# Lab notes: a minibinder on a hemerythrin-like helical surface

The target was the hemerythrin HHE cation binding domain-containing protein from Nannocystis, a mostly helical protein. The site posed a mixed chemical problem. Greasy and aromatic side chains called for a well-packed nonpolar partner, yet charged and polar groups sat among them, and these lose water when covered. A binder had to fill the first kind of surface without stranding the second.

Every structure and every outcome below was computed; no experiment stands behind any of them. "The baseline" means the best-predicted design so far, and each mutant was built from it and compared with it.

Target sequence: MASIFQHLREEHERLQRSIVRLRGVEPGADRVQPFNQLRRQYVAYARAAAGVLYSYLIHVKTTQQRALQGLEEHKRLEEHLLEAERVLTDDRHWRPTIASLCEELVRHLRDEERGLFSTARVALSDREATGLGACFAAERARLHGDLSNLTGNPPEPPAVGTRRMSIP

Starting binder sequence: MDEEIKKLIEKGEKLLEKVEKGDDSAKKELIEIVKKVREKVRENGESFYPSDLGPAAFRLFKQAKYVVIEILEEEKK

Predicted structure:
């Protein structure tokens, strides 16, 4: 069974490919779809990592400070994603903003691998890492599915007593 | 599986309720219970996932994370 670290490296590799695709968009080409792909992948990754891995590691003395730093980095990156989304259709500002976002994201992924994951590998047993891996994979997949409609509502149960307005 | 781990999680949930109602004296005990839950699971060679205890344990760890952050921020002052 895959460990949390194997899952996280796989997600980091997927994110890097999406970063390359987004940064390589030619003038006049569609930048919205590659941006939405990166945003969806990153937000599902980061929220699953925060909710599963970071929520565990913050209670371990040797990983606590790096977990705190990583949570703050996640918060700044989500704010940066919102800024990039707001300027995505602005021909003058989108490319510098996307470059800045991608540079911050690459730094975050690198810092996670070199700092937090390295420390966590020493602190976690193999069984802990496998169990966290299963939990992370399930939560990330759930979040990724919920984020498929970033401009629309995620799937929610109908309110009791409320008729459906339409079929999606 | 382990009734001791289940009882520790239940105690942690009760402490969390006290913290949510403003009982600051329960905060440090909550953090100690969360540490004991992790330590006992490691001693037993178990994992929270996939087990019946997994969802409750992760909810507890997640909620206690904010208490840890609060305490550490106050200690830096």
């Amino acid at each position: 069974m895959a460990s949390i670290f194997q899952h996280l490296r796989e997600e980091h590799e997927r994110l890097q490919r999406s970063i390359v695709r987004l940064r390589g968009v030619e003038p006049g080409a569609d930048r919205v779809q590659p941006f939405n792909q990166l945003r969806r992948q990153y937000v599902a990754y980061a929220r699953a990592a925060a909710g599963v891995l970071y929520s565990y590691l913050i209670h371990v003395k040797t990983t606590q400070q790096r977990a705190l730093q990583g949570l703050e980095e996640h918060k700044r990156l989500e704010e940066h994603l919102l800024e990039a989304e707001r300027v995505l259709t602005d021909d003058r500002h989108w490319r510098p903003t996307i470059a800045s976002l991608c540079e911050e994201l690459v730094r975050h992924l690198r810092d996670e691998e070199r700092g937090l994951f390295s420390t966590a590998r020493v602190a976690l047993s193999d069984r802990e890492a496998t169990g966290l891996g299963a939990c992370f994979a399930a939560e990330r997949a759930r979040l990724h599915g919920d984020l498929s409609n970033l401009t629309g509502n995620p799937p929610e149960p109908p309110a009791v007593g409320t008729r459906r307005m339409s079929i999606p | 599986m382990d009734e001791e781990i289940k009882k520790l999680i239940e105690k942690g949930e009760k402490l969390l309720e006290k913290v949510e109602k403003g009982d600051d004296s329960a905060k440090k005990e909550l953090i100690e219970i969360v540490k004991k839950v992790r330590e006992k699971v490691r001693e037993n060679g178990e994992s929270f996932y996939p087990s019946d205890l997994g969802p409750a344990a992760f909810r507890l760890f997640k909620q206690a994370k904010y208490v840890v952050i609060e305490i550490l921020e106050e200690e830096k002052k």

## Helix 4 and helix 2 around S55 and H59

The first edit was K to Q at position 62, on the binder's helix 4. K62 had only grazed the target's S55. In this mutant, recognition of the target was predicted to be poorer than in the baseline, which stayed unchanged. Q62 packed against S55, but the whole pose shifted. Losing the lysine's positive charge may have mattered, though the contacts did not show how.

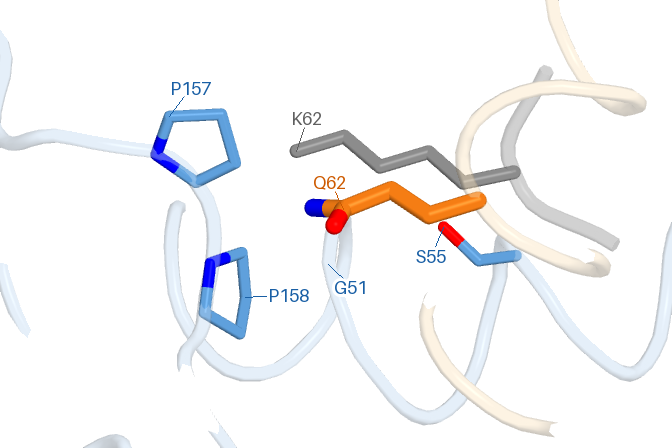
K62Q, with the target's G51, S55, P157 and P158; the old side chain is gray, the new one orange and the target blue. Throughout, dashed lines are the polar contacts of just the one model drawn; a bond that most other predictions lack is treated as absent in the text.

Next came P to Q at position 55, near the start of helix 4, where P55 had no steady contact with the target. The mutant's predicted affinity probably rose above the baseline's, so Q55 was carried forward. Q55 touched nothing steadily either. The pose shifted instead: the binder's E46 reached the target's T130, F58 reached Y56 and F61 reached S55, while R38 lost a hydrogen bond to the backbone of A123 and G45 lost its own to R127. The benefit was probably indirect.

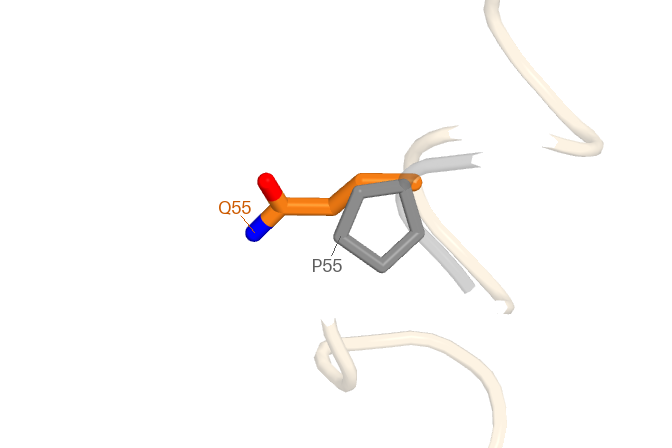
P55Q, with no target residue close enough to be drawn.

The next edit was V to I at position 34, on helix 2, where V34 packed against the target's H59. The model suggested that it hindered recognition, and V34 was kept. I34 still packed on H59, but the binder's Y49 lost L132 and F61 lost S55. The extra bulk may have disturbed the neighboring packing.

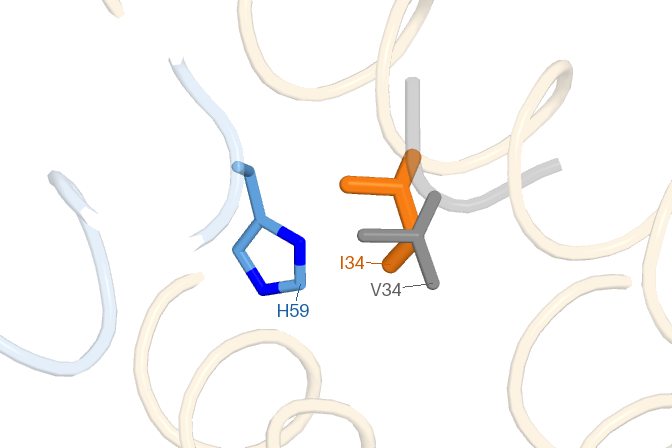
V34I, with the target's H59.

## The aromatic contact at F61

One mutant joined two helix 4 edits, F to Y at position 61 and I to Y at position 69. F61 had packed on the target's S55, Y56 and H59, with its backbone hydrogen-bonded to H59; I69 had packed on I58 and L68. The predicted effect on the binder's hold was a much looser one, and the baseline stood. The model settled on no reliable placement, so new contacts could not be read. Two added hydroxyls may have suited this greasy area poorly, but the edits were not separated.

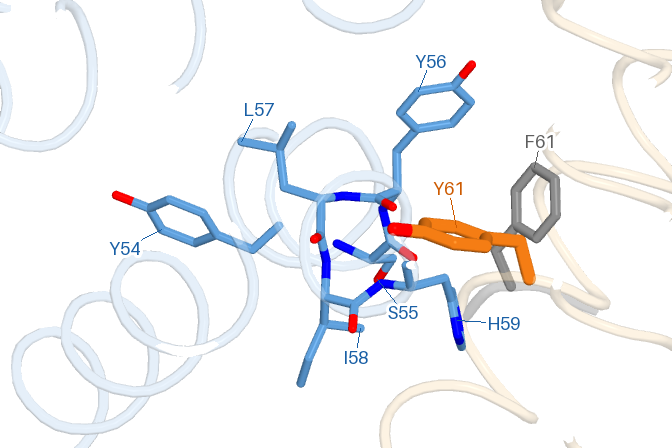
F61Y, laid onto the earlier design's pose, with the target's S55, Y56, I58 and H59 among the residues drawn.

The same positions were then changed differently, F to L at 61 and I to V at 69, from the same starting contacts. Recognition was predicted to be far poorer than in the baseline, which was retained. L61 kept Y56, H59 and the backbone hydrogen bond but lost S55, while V69 kept both of its contacts. Both new side chains were smaller, and L61 had no aromatic ring; thinner packing was a plausible cause, shared between them.

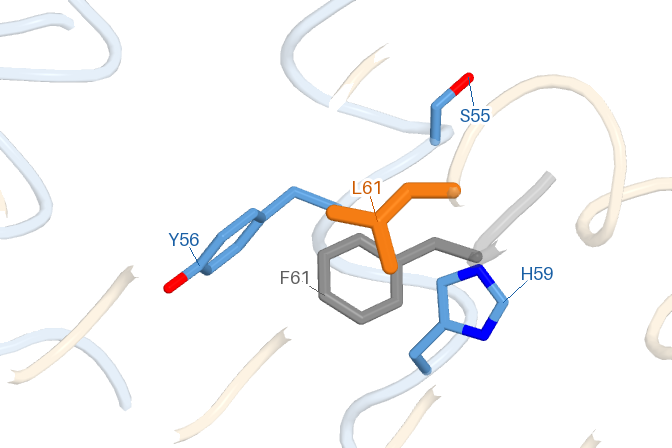
F61L, with the target's S55, Y56 and H59.

A single edit, F to V at position 61, tested that site alone. This mutant's predicted affinity probably sank far below the baseline's, so F61 stayed. V61 touched only S55, losing Y56, H59 and the backbone hydrogen bond. Nearby, the binder's R38 also lost its salt bridge with the target's E128. The short side chain probably could not replace the broad ring.

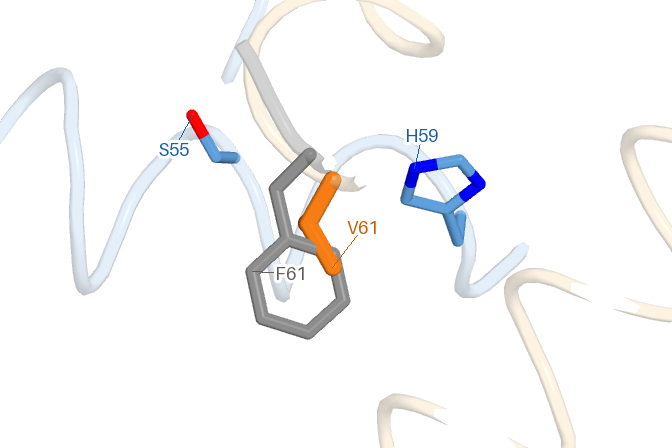
F61V, with the old binder laid onto the new pose and the target's S55 and H59.

## The loop and the arginines of helix 2

In the loop after helix 2, N became M at position 44. N44 had only brushed the target's R127. The model suggested that this edit enhanced recognition, and M44 joined the baseline. M44 also did no more than brush R127. Elsewhere R38 regained its hydrogen bond to the backbone of A123, while Y49 lost L132 and F61 lost S55. These mixed changes did not clearly explain the gain.

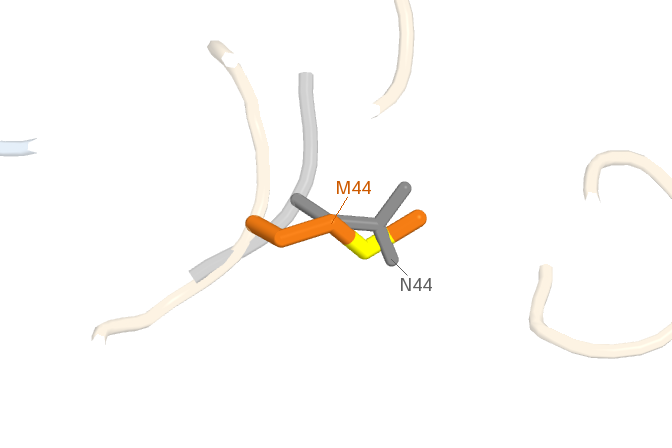
N44M, with no target residue close enough to be drawn.

Another mutant paired R to L at position 38 with F to T at position 61. R38 had packed on the target's Y56 and V60, hydrogen-bonded to the backbone of A123 and formed a salt bridge with E128; F61 held Y56 and H59. The hold was predicted to become much looser, and both old residues were kept. No dependable pose emerged. The pair removed a positive charge facing E128 and an aromatic ring together, so the blame could not be divided.

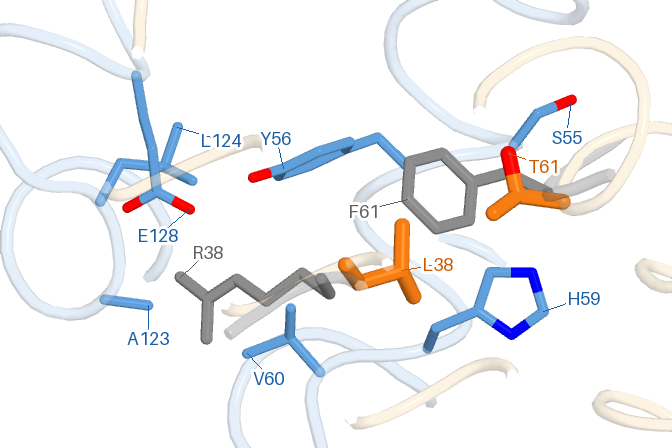
R38L and F61T, laid onto the earlier design's pose, with the target's Y56, H59, A123 and E128 among the residues drawn.

R38 was next changed to K, together with L to I at position 72 on helix 4, where L72 packed on the target's Q64. Recognition was predicted to be far poorer than in the baseline, which did not change. K38 still packed on Y56 and V60 but lost the hydrogen bond to A123 and the salt bridge with E128. I72 kept Q64 and added L68. The lost polar contacts at 38 were the likelier cause, though the edits came as a pair.

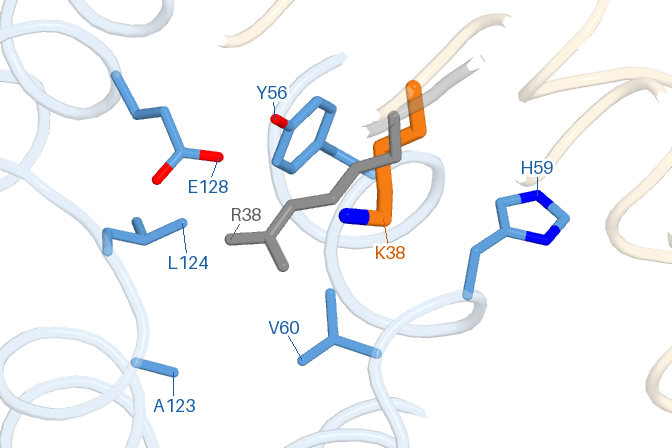
R38K, with the target's Y56, H59, V60, A123 and E128 among the residues drawn.

The next edit was R to L at position 42, one helical turn along from R38. R42 had packed on the target's E128 and formed a salt bridge with it. The mutant's predicted affinity probably fell far below the baseline's, and R42 remained. No trustworthy pose was found. A greasy leucine was probably a poor neighbor for a charged glutamate.

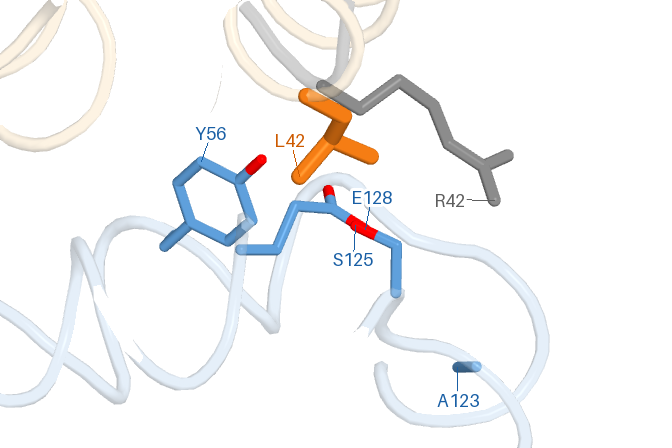
R42L, laid onto the earlier design's pose, with the target's Y56, A123, S125 and E128.

## The turn into helix 3, beside R127

Two neighboring edits came together, G to E at position 45 and E to P at position 46. G45 had no steady contact with the target, and E46 packed on T130. The model suggested that the pair enhanced recognition, and both were carried forward. E45 formed a salt bridge with the target's R127, while P46 packed on R127 and T130. Y49 gained E128 and L132 but lost C135. Opposite charges at E45 and R127 probably helped, though P46's share was unknown.

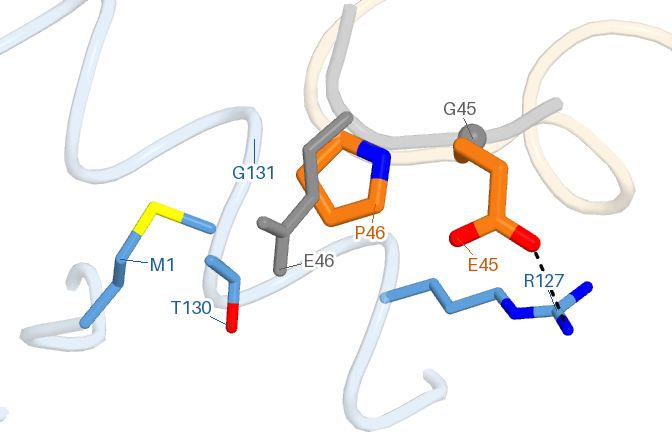
G45E and E46P, with the target's M1, R127, T130 and G131.

## Helix 4 toward its end, and Y49

On helix 4, A became L at position 64, where A64 had just skimmed the target's H59. The predicted effect was a looser hold, so A64 stayed. L64 packed squarely on H59, yet that added contact brought no predicted benefit. The larger side chain may have been too bulky here.

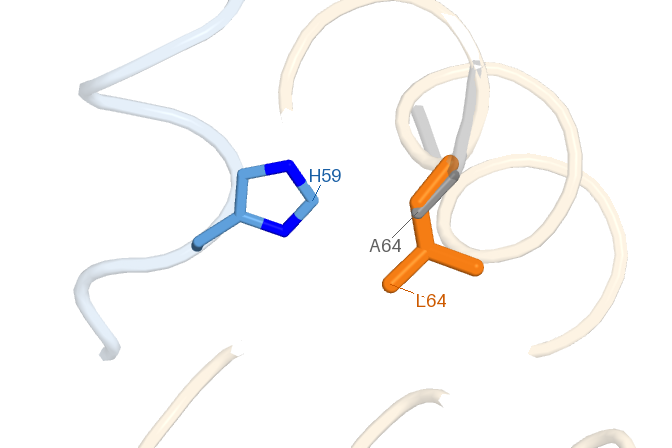
A64L, with the target's H59.

Near the binder's C-terminus, K became Q at position 76, where K76 made no steady contact. Recognition was predicted to be about equal to the baseline's, and K76 was retained. Q76 made no steady contact either, which fits a position outside the working interface.

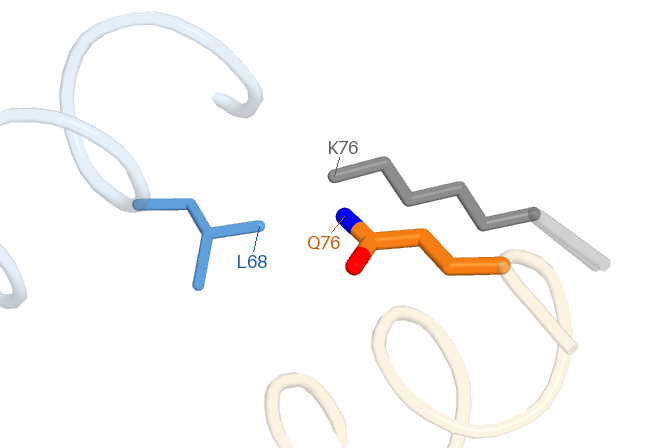
K76Q, with the target's L68.

On helix 3, Y became F at position 49. Y49 had packed on the target's E128, G131 and L132. The mutant's predicted affinity probably stayed level with the baseline's, and Y49 was kept. F49 held all three contacts, and the binder's V41 now packed on Y56. The ring probably did most of the work, with the hydroxyl dispensable.

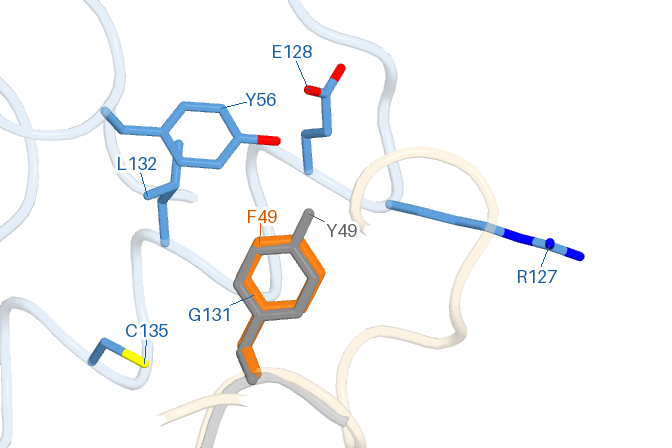
Y49F, with the target's Y56, R127, E128, G131, L132 and C135.

## Position 42 revisited, with its helix 3 neighbor

Another pair combined R to S at position 42 with P to M at position 50 on helix 3. R42 held E128 by packing and a salt bridge; P50 only grazed C135. The model suggested that the pair enhanced recognition, and both entered the baseline. S42 still packed on E128 without the salt bridge, and M50 packed on A134 and C135. R38 reached H59, while Y49 and F58 both reached C135. Methionine's nonpolar side chain probably suited A134 and C135, but neither edit was tested alone.

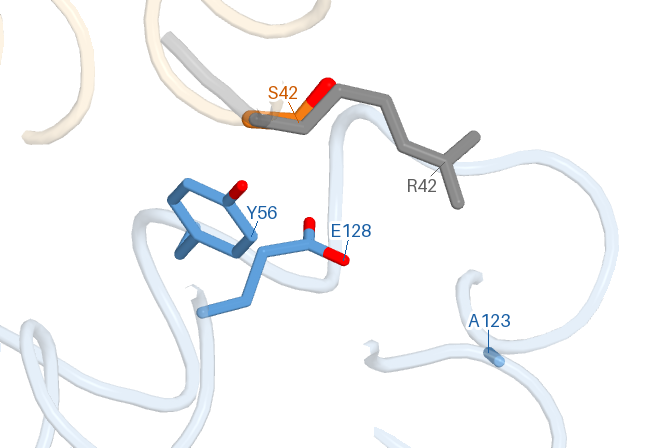
R42S, with the target's Y56, A123 and E128.

S42 was then changed to N. It had been packing on the target's E128. The predicted result was a much looser hold, and S42 stayed. N42 kept E128 and gained a hydrogen bond to S125, but R38 lost its hydrogen bond to Y56. The larger side chain may have disturbed R38; the contacts alone hardly accounted for so large a drop.

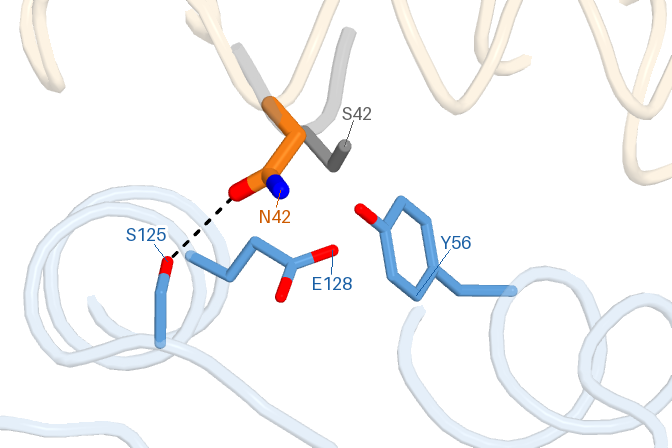
S42N, with the target's Y56, S125 and E128.

## The ends of the helix 4 contact

The next mutant joined K to I at position 62 and L to F at position 72. K62 had packed on the target's G51, and L72 on L68. Recognition was predicted to be about equal to the baseline's, and neither edit was adopted. I62 and F72 kept those contacts. F58 gained V52, but the binder's E73 came close to the target's E72, a pairing of like charges that may have offset it.

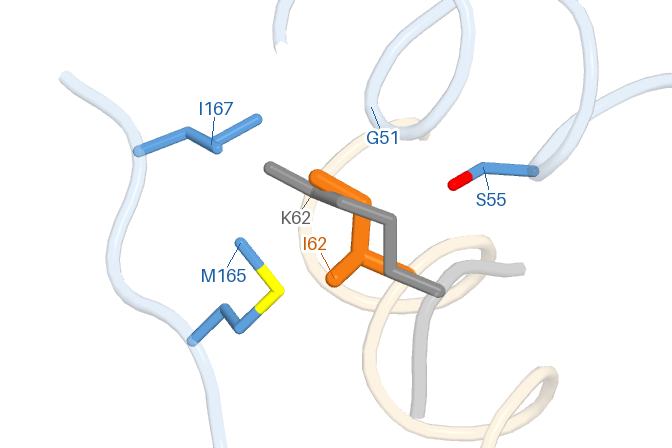
K62I, with the target's G51, S55, M165 and I167.

K65, in the middle of helix 4, was changed to L. Its side chain had hydrogen-bonded to S55 and to the backbone of A50, while packing on S55, I58 and L71. The mutant's predicted affinity probably sank far below the baseline's, and K65 was kept. The binder took up a different pose, with L65 against Y56, E128, G131 and L132. Leucine could not replace lysine's polar contacts, a likely reason the original arrangement was lost.

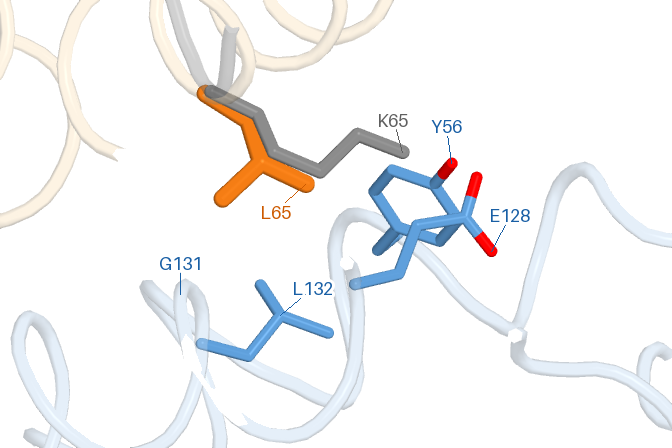
K65L, with the old binder laid onto the new pose and the target's Y56, E128, G131 and L132.

## The design that came through

The overall best was the mutant that introduced S42 and M50, on top of Q55, M44, E45 and P46. It was predicted to bind far better than the starting design, in a confidently modelled pose.

Final binder sequence: MDEEIKKLIEKGEKLLEKVEKGDDSAKKELIEIVKKVREKVSEMEPSFYMSDLGQAAFRLFKQAKYVVIEILEEEKK

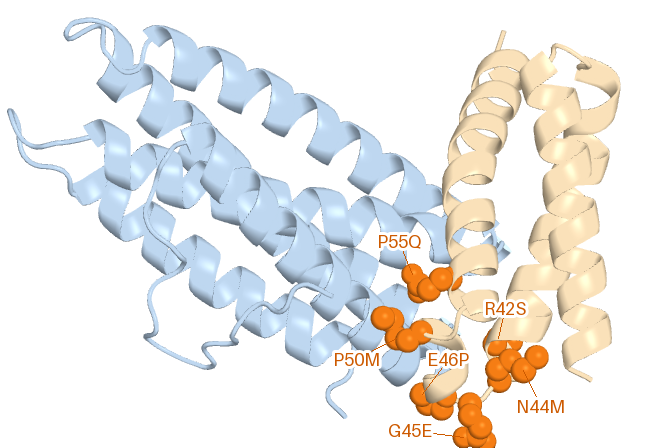
The whole final complex, with the target pale blue, the binder pale orange and the side chains that differ from the start as orange spheres.

## What this target wants from a binder

The predictions favor phenylalanine at 61, against the target's S55, Y56 and H59. Valine alone was much worse, and leucine, threonine and tyrosine did badly too, though each came with a second edit. They also favor keeping K65, whose side chain combines polar contacts with S55 and A50 and packing on I58 and L71.

R38 appears to want its arginine, near Y56 and E128, but both replacements came in pairs. At 49 an aromatic ring seems enough. Near R127, a negative charge at 45 looks useful alongside P46, and M50 offers a nonpolar contact for A134 and C135.

Position 42 is delicate: serine appeared in a successful pair, while leucine and asparagine were each much worse. The predictions advise against extra bulk at 34 and 64, and against judging an edit by its new contacts alone: L64 and N42 each gained one, yet were predicted to bind less well.